# Editing an antibody Fv against a helical surface of GrdX

The antibody fragment covered a largely helical surface of the bacterial protein GrdX, where charged side chains lay beside exposed hydrophobic ones. All structures were computed, and outcomes reflect predictions of interface quality rather than measured affinities.

GrdX sequence: MIEPLFIVTNNPMSKEKFEKDYEVIYIDGVAMEVLKKVRDFIHIGHKLLTHPLMGSVKPNETPYRTVCVSKEKLQGLDMQSLEFIENSIVTTEKFLKDFRTPNWSEKILLDFQLIDSDLIDHAIN

Starting Fv: VH: QVQLQESGPGLVKPSQTLSLTCSFSGFSLSTSGVAVGWIRQPSGKGLEWLAYIESTGYTSYNPSLKSRLTISKDTSKNQVSLKITSVTAADTAVYFCARRFVDAFDYWGQGTLVTVSS VL: DIQMTQSTSSLSASVGDRVTITCRASQRIGISLAWYQQKPGKAVKLLIYYTDNLQSGVPSRFSGSGSGTDYTLTISSLQQEDFATYFCQQSLGSRPTFGQGTKLEIK

The predicted pose of the binder on its target:
Amino acid sequence: MIEPLFIVTNNPMSKEKFEKDYEVIYIDGVAMEVLKKVRDFIHIGHKLLTHPLMGSVKPNETPYRTVCVSKEKLQGLDMQSLEFIENSIVTTEKFLKDFRTPNWSEKILLDFQLIDSDLIDHAIN
Amino acid sequence: QVQLQESGPGLVKPSQTLSLTCSFSGFSLSTSGVAVGWIRQPSGKGLEWLAYIESTGYTSYNPSLKSRLTISKDTSKNQVSLKITSVTAADTAVYFCARRFVDAFDYWGQGTLVTVSS
Amino acid sequence: DIQMTQSTSSLSASVGDRVTITCRASQRIGISLAWYQQKPGKAVKLLIYYTDNLQSGVPSRFSGSGSGTDYTLTISSLQQEDFATYFCQQSLGSRPTFGQGTKLEIK
């Protein structure tokens, strides 16, 4: 069983699915805003419980990210979490600079939402 | 000791471009999670956030003003600049720069008054 | 955009009083809320970040609370230097917004 957690996401499907059982911080914005919010939480002592770029979908292709962080704060900064989130931000920036997020149909966007929420559901249950 | 100080023209004519510079010390804009931003306050009114720029070069702008705003940084000089094009009397305000770290603006400059008047 | 509402624009109080200032968000913002103090001719000062974390150097008489959409700044025993204007600010995403301010005046 994973420790007590809260969820940071821009995915409306993740919000709806997980807000029943978890605190969900929903950002109506781009995936990079989710990553940067998680970085801020790490700086105040929370740690990553899931990898920010979990799954095989490229950061420029999916518009959605859902990340789990510890509810409890460490007394210091978790350096492994900071390294993972900084690398995830740099990787995402590079992919967005080098490639475009396609203008996906609504049906395909729902598929990305489902993939993102299912990855997290599998990781925490 | 973290310090920020604004410098600007004081008086600007309508339709011109307002240029502001924030000079800071006691921190580097190369540090993870650090940003510098601009907030303004018209006389007797509340605070209005304008923009910030992060250590990575990421910029965020107030959507109601974004077509007129440009924020930039010079990390080696510890400076952040803001330009506001096509100014009007509504842009008359005290302009503050502030460091943003972990969700909040934790250190502010003392502010500089800019008056837009013909 | 997320609107922050401070329903009270002005409050009168006496030294020693317990004072509460409220702030409401137009949507849920979780813990992403800060409080600031502004005095005329002085730099703006961060008091509280992440709803209830006291900024270094801020007296312990200041505290914050709230969740969801409703937030409170409390001053447990008002001091003369606490007469100022207080602003809340959300920063859930990358576009922070401020409340309009609450001016705390001497009764």
């Amino acid at each position: 069983m994973i420790e007590p957690l809260f969820i940071v996401t821009n995915n409306p499907m993740s919000k709806e699915k997980f807000e029943k059982d978890y605190e969900v911080i929903y950002i109506d914005g781009v995936a990079m805003e989710v990553l940067k919010k998680v970085r801020d939480f790490i700086h105040i002592g929370h740690k990553l419980l899931t990898h920010p770029l979990m799954g095989s979908v490229k950061p420029n292709e999916t518009p959605y990210r859902t990340v789990c962080v510890s509810k409890e704060k460490l007394q210091g900064l978790d350096m492994q979490s900071l390294e993972f989130i900084e690398n995830s931000i740099v990787t995402t920036e590079k992919f967005l600079k080098d490639f475009r997020t396609p203008n996906w149909s609504e049906k395909i966007l729902l598929d990305f939402q489902l993939i993102d929420s299912d990855l997290i559901d599998h990781a925490i249950n | 000791q973290v310090q920020l100080q604004e410098s600007g023209p004081g008086l600007v004519k309508p339709s011109q471009t307002l240029s502001l510079t924030c000079s800071f010390s006691g921190f580097s804009l190369s540090t993870s999670g650090v940003a510098v931003g601009w907030i303004r306050q018209p006389s007797g009114k509340g605070l209005e956030w304008l923009a910030y720029i992060e250590s990575t070069g990421y910029t965020s702008y107030n959507p109601s003003l974004k077509s007129r705003l440009t924020i930039s940084k010079d990390t080696s000089k510890n400076q952040v600049s803001l330009k506001i094009t096509s100014v009007t009397a509504a842009d008359t305000a005290v302009y503050f720069c502030a460091r943003r770290f972990v969700d909040a603006f934790d250190y502010w400059g003392q502010g500089t008054l800019v008056t837009v008047s013909s | 955009d997320i609107q922050m509402t401070q329903s009270t624009s002005s409050l009168s109080a006496s030294v020693g009083d317990r004072v509460t200032i409220t702030c409401r968000a137009s949507q849920r913002i979780g813990i992403s809320l800060a409080w600031y103090q502004q005095k005329p001719g002085k730099a703006v000062k961060l008091l509280i970040y992440y709803t209830d974390n006291l900024q270094s150097g801020v007296p312990s008489r200041f505290s914050g609370s709230g969740s969801g959409t409703d937030y409170t700044l409390t001053i447990s025993s008002l001091q003369q230097e606490d007469f100022a204007t207080y602003f809340c600010q959300q920063s859930l995403g990358s576009r922070p917004t401020f409340g309009q301010g609450t001016k705390l005046e001497i009764k």

Binder residues carry the prefix VH or VL, and unprefixed residues belong to GrdX. Numbering is sequential along each chain and follows no antibody scheme. Each trial was made from, and compared with, the best design so far, called the working design.

## CDR-H2 and the Phe41/Ile44 patch

Trial 1 introduced VH Ser55Leu in CDR-H2 and gave a predicted gain. Neither serine nor leucine touched the target consistently, and neighbouring VH Glu54 lost its packing against Lys36, so the contacts did not explain the gain. The edit entered the working design.

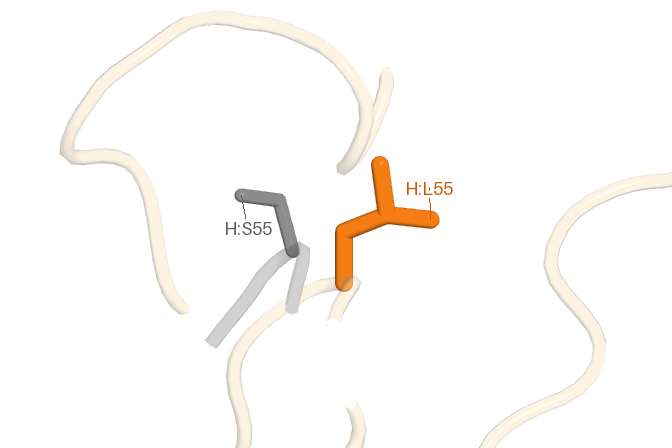
VH Ser55Leu, with the old side chain in gray and the new in orange; target residues, blue in close-ups, are too distant to appear here. Here and below, any dashes link polar atoms that lie close in one sampled model; the text counts only contacts that most of the models share.

Trial 2 combined VH Gly33Trp (CDR-H1), VL Ile31Asn (CDR-L1) and VL Tyr50Arg (CDR-L2), producing a large predicted loss. The glycine had grazed Arg39, Asp40, His43 and Glu86, while the isoleucine had rested on Phe41 and the tyrosine on Phe41 and Ile44. The variant could not be placed reliably. Crowding by tryptophan or the exchange of hydrophobic cover for polar groups could have been responsible.

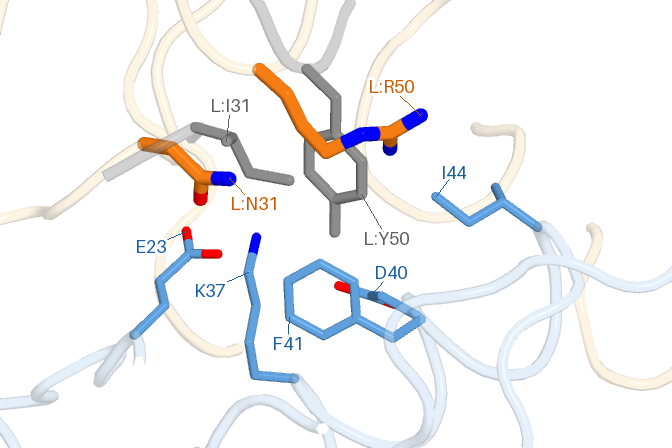
VL Tyr50Arg and VL Ile31Asn, with Glu23, Lys37, Asp40, Phe41 and Ile44.

In trial 3, VH Glu54Asp, VH Phe101Val (CDR-H3) and VL Tyr50Ala brought a large predicted loss. The original residues had supplied, respectively, salt bridges to Lys36 and Arg39, packing against His43, and cover for Phe41 and Ile44. No dependable pose emerged, but each replacement was smaller and may have fallen short of its partners.

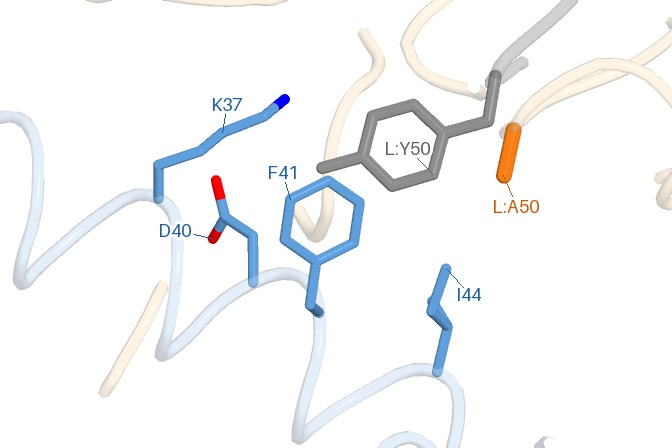
VL Tyr50Ala beside Lys37, Asp40, Phe41 and Ile44.

## CDR-L3 and the interface rim

Trial 4 joined VH Thr56Ser in CDR-H2 with VL Leu92Lys and VL Gly93Asn in CDR-L3, for a predicted gain. At VH 56, a hydrogen bond and packing with Glu93 dwindled to a marginal contact. The lysine gave up leucine's packing on Ile27 without finding a stable partner, and the faint contact at VL 93 moved from Ile27 and Glu33 to Asp28.

Elsewhere, framework residue VL Tyr49 settled against Ile44, while the VH Glu54 bridge to Arg39 and some packing on Lys36 and Lys37 disappeared. These mixed changes neither explained the gain nor singled out an edit. All three edits were carried forward.

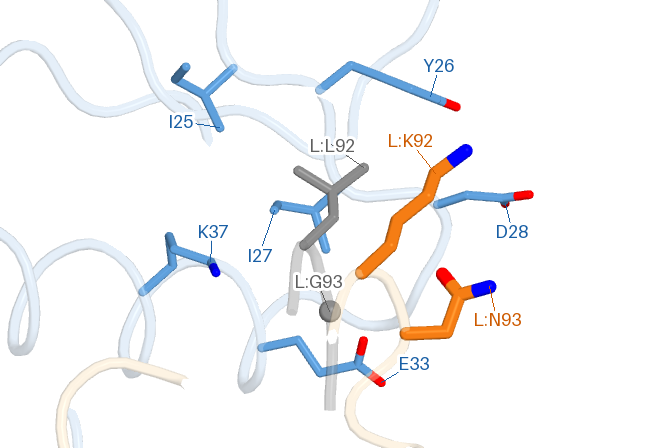
VL Leu92Lys and VL Gly93Asn near Ile27, Asp28, Glu33 and Lys37.

Trial 5 tested VH Tyr58Asn (CDR-H2), VL Ser32Thr (CDR-L1) and VL Tyr49Gln, and the predicted loss was large. VH Tyr58 and VL Ser32 had only brushed Lys36 and Lys37, respectively, whereas VL Tyr49 had packed against Ile44. Removing the aromatic rings may have mattered, although the variant's placement was too uncertain to tell.

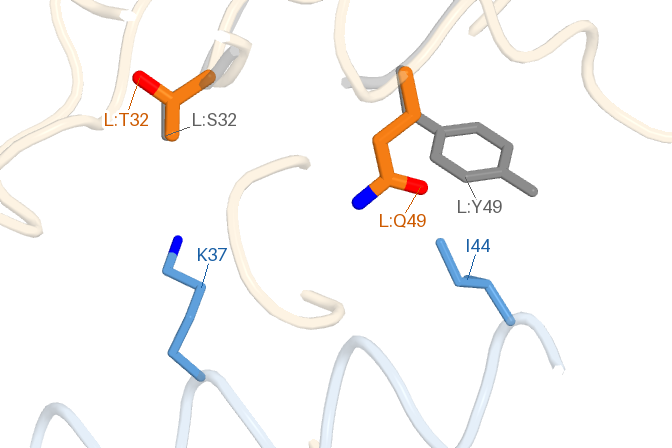
VL Ser32Thr and VL Tyr49Gln overlaid on the earlier pose, with Lys37 and Ile44.

VL Ile31Tyr, in trial 6, left the prediction essentially unchanged. Isoleucine's contact with Phe41 gave way to packing and a hydrogen bond between tyrosine and Glu23. Backbone-mediated hydrogen bonds also appeared, linking VL Ser91 to Lys37 and VL Lys92 to Tyr26 and Lys37. The new interactions may merely have offset the lost hydrophobic contact, and the working design kept isoleucine.

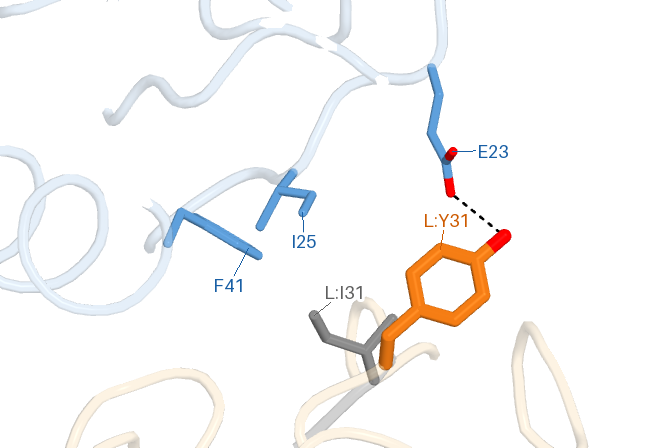
VL Ile31Tyr with Glu23, Ile25 and Phe41.

Trial 7 made the CDR-L3 edit VL Ser91Asp, which caused a predicted loss. Serine had lacked a consistent target partner, and aspartate only skimmed Lys37 without forming a salt bridge. A carboxylate is costly to withdraw from water, and this one may have received too little compensation. Serine was retained.

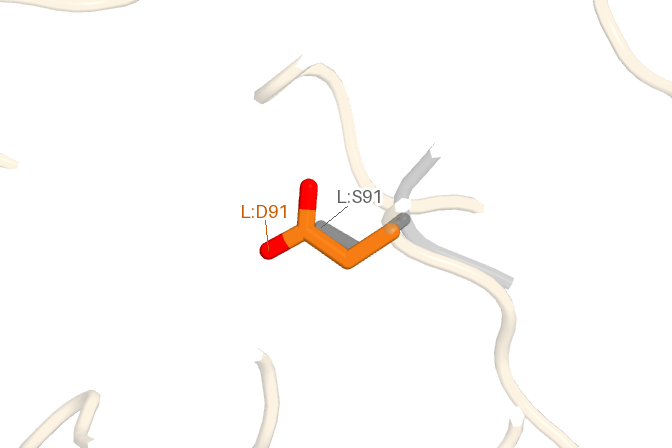
VL Ser91Asp, with no target residue near enough to be drawn.

## The helix face around Lys37, Asp40 and His43

Trial 8 examined VH Phe101Ser and returned a large predicted loss. The phenyl ring had lain against His43, whereas serine made no lasting contact, and VL Tyr50 also lost its packing on Phe41. This isolated edit suggested that the ring both covered His43 and helped seat the neighbouring VL surface.

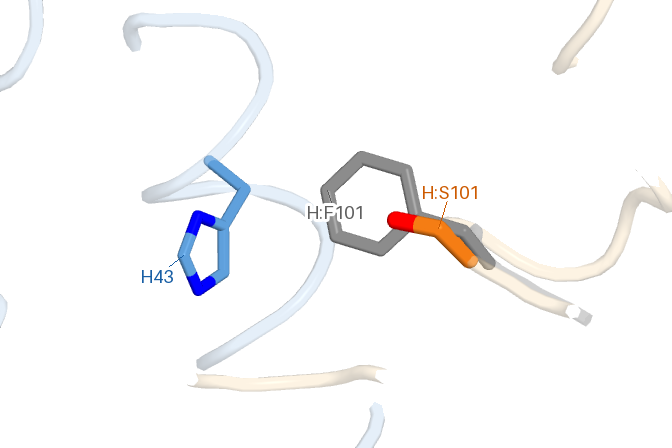
VH Phe101Ser beside His43.

In trial 9, VH Gly33Lys, VH Asp103Arg (CDR-H3) and VL Tyr50Lys led to a large predicted loss. The aspartate had formed a salt bridge with Lys37, despite lying near the similarly charged Asp40. The new contacts could not be modelled reliably. Plausible causes included repulsion from Lys37, crowding at the glycine site and removal of the ring over Phe41 and Ile44.

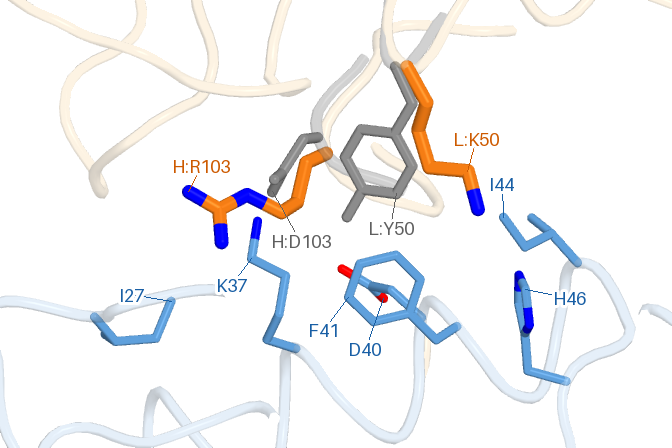
VL Tyr50Lys and VH Asp103Arg overlaid on the earlier pose, near Lys37, Asp40, Phe41 and Ile44.

Trial 10 introduced VH Gly33Tyr, VL Ser32Trp and VL Tyr50Trp, and a large predicted loss followed. Bulky rings replaced the glycine near Asp40 and His43 and the serine near Lys37, while the ring over Phe41 and Ile44 grew. The combination may have exceeded the available space, but no trustworthy pose was obtained and no single edit could be blamed.

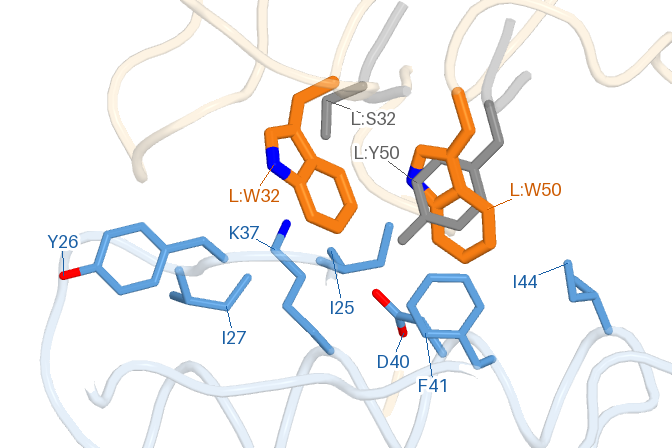
VL Tyr50Trp and VL Ser32Trp among Ile27, Lys37, Asp40, Phe41 and Ile44.

For trial 11, VH Ser32Tyr (CDR-H1), VH Gly33Asp and VH Asp103Lys together gave a large predicted loss. The serine had hydrogen-bonded to His43 and Glu86, with its backbone also engaging His43. Although the variant's pose remained uncertain, tyrosine may have disrupted this network. The new aspartate could also have repelled Asp40 and Glu86, and lysine could not preserve the salt bridge to Lys37.

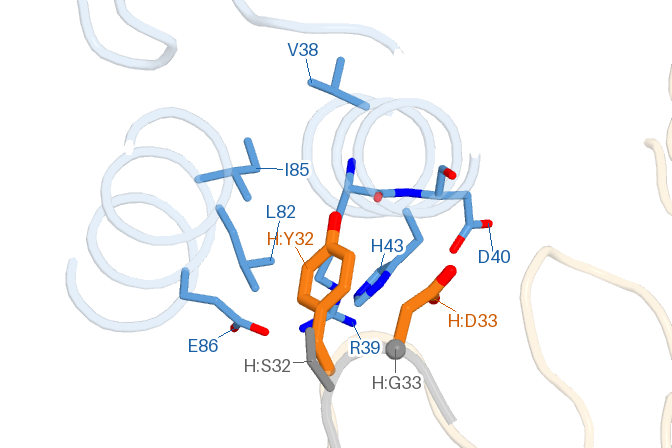
VH Ser32Tyr and VH Gly33Asp overlaid on the earlier pose, with Arg39, Asp40, His43 and Glu86.

Trial 12 combined VH Val102Ile (CDR-H3), VL Ser32Glu and VL Tyr50Trp, yielding a predicted gain. Packing at VH 102 shifted from Ile44 to Asp40. Glutamate formed a salt bridge with Lys37, which serine had scarcely reached. Tryptophan kept the contacts with Phe41 and Ile44 and extended across Lys37 and Asp40.

Charge pairing and broader packing were both plausible contributors, though their effects were not separated. VL Tyr50Trp had also appeared in trial 10, suggesting that the loss there depended on its companion edits. All three edits joined the working design.

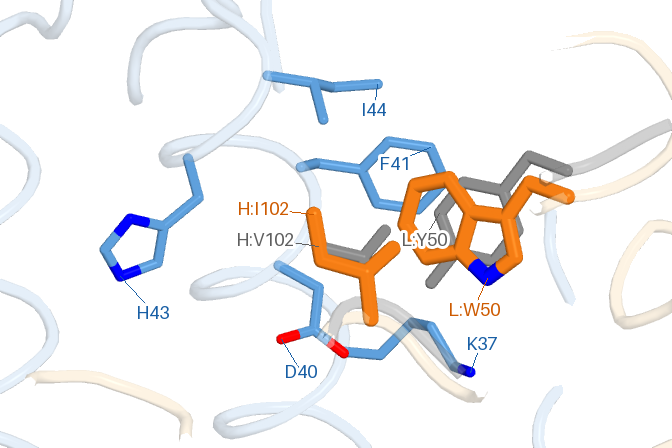
VL Tyr50Trp and VH Val102Ile with Lys37, Asp40, Phe41, His43 and Ile44.

Trial 13 tested VH Ser32Asn, VH Ile102Lys and VL Tyr49Ile, resulting in a large predicted loss. The variant lacked a reliable pose. Asparagine may have fitted poorly into serine's hydrogen bonds with His43 and Glu86, and lysine may have failed to reproduce isoleucine's packing on Asp40, despite its complementary charge. VL Tyr49 had by then made only a glancing contact with Ile44.

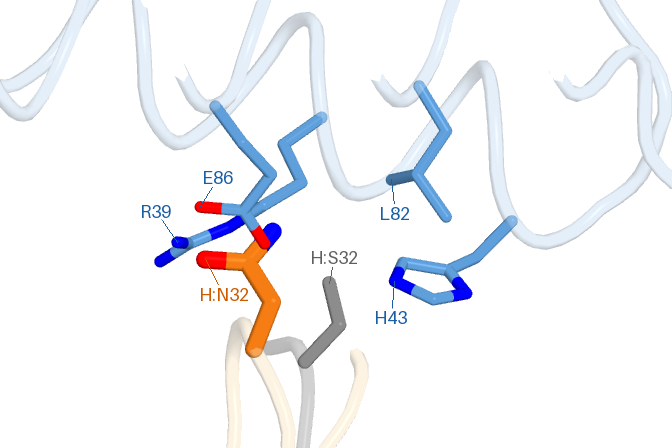
VH Ser32Asn overlaid on the earlier pose, with Arg39, His43, Leu82 and Glu86.

In trial 14, VH Ser32Tyr, VH Tyr58Asp and VH Ile102Arg produced a large predicted loss. The edits replaced the serine bonded to His43 and Glu86, a ring that lightly touched Lys36, and the isoleucine against Asp40. Added bulk and charge at close-fitting sites offered a tentative explanation, since the complex could not be modelled with confidence.

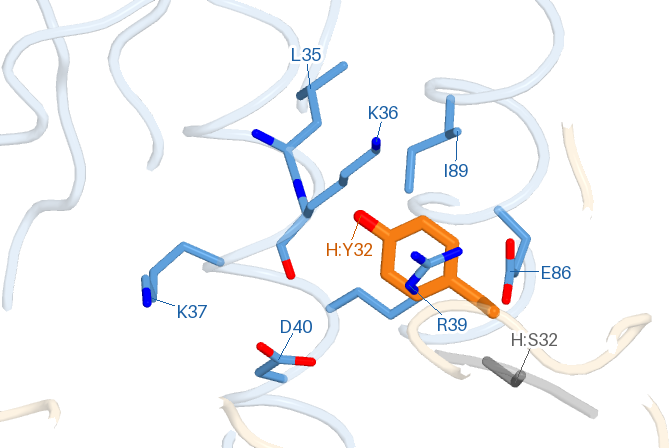
VH Ser32Tyr overlaid on the earlier pose, near Lys36, Arg39, Asp40 and Glu86.

## The whole interface

The best design was that of trial 12, a large predicted gain over the start, with a confidently modelled interface. It carried Ser55Leu, Thr56Ser and Val102Ile in VH, and Ser32Glu, Tyr50Trp, Leu92Lys and Gly93Asn in VL.

Final Fv: VH: QVQLQESGPGLVKPSQTLSLTCSFSGFSLSTSGVAVGWIRQPSGKGLEWLAYIELSGYTSYNPSLKSRLTISKDTSKNQVSLKITSVTAADTAVYFCARRFIDAFDYWGQGTLVTVSS VL: DIQMTQSTSSLSASVGDRVTITCRASQRIGIELAWYQQKPGKAVKLLIYWTDNLQSGVPSRFSGSGSGTDYTLTISSLQQEDFATYFCQQSKNSRPTFGQGTKLEIK

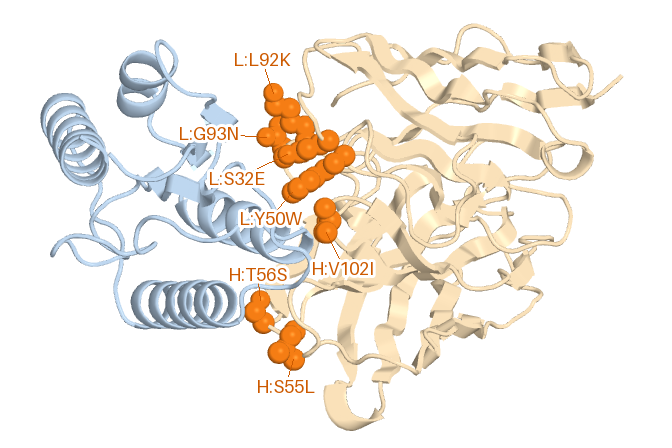
The final complex, with GrdX in pale blue, the Fv in pale orange and side chains that differ from the start as orange spheres.

The predictions favored hydrophobic cover of the helix face: an aromatic ring at VH 101 against His43, a broad aromatic at VL 50 over Phe41 and Ile44, and a branched aliphatic residue at VH 102. Of these, VH Phe101 had the most direct support. Around that patch they favored acidic residues able to reach the target's lysines, with VH Glu54 meeting Lys36 and both VH Asp103 and VL Glu32 meeting Lys37. Small residues suited CDR-H1, where VH Ser32 hydrogen-bonded to His43 and Glu86 beside VH Gly33. VL 31 tolerated either isoleucine or tyrosine.

Single edits argued against serine at VH 101 and aspartate at VL 91. Less certainly, because the edits came in groups, the predictions disfavored enlarging VH 32 or VH 33, removing the ring at VL 50, and placing positive charge at VH 102 or VH 103.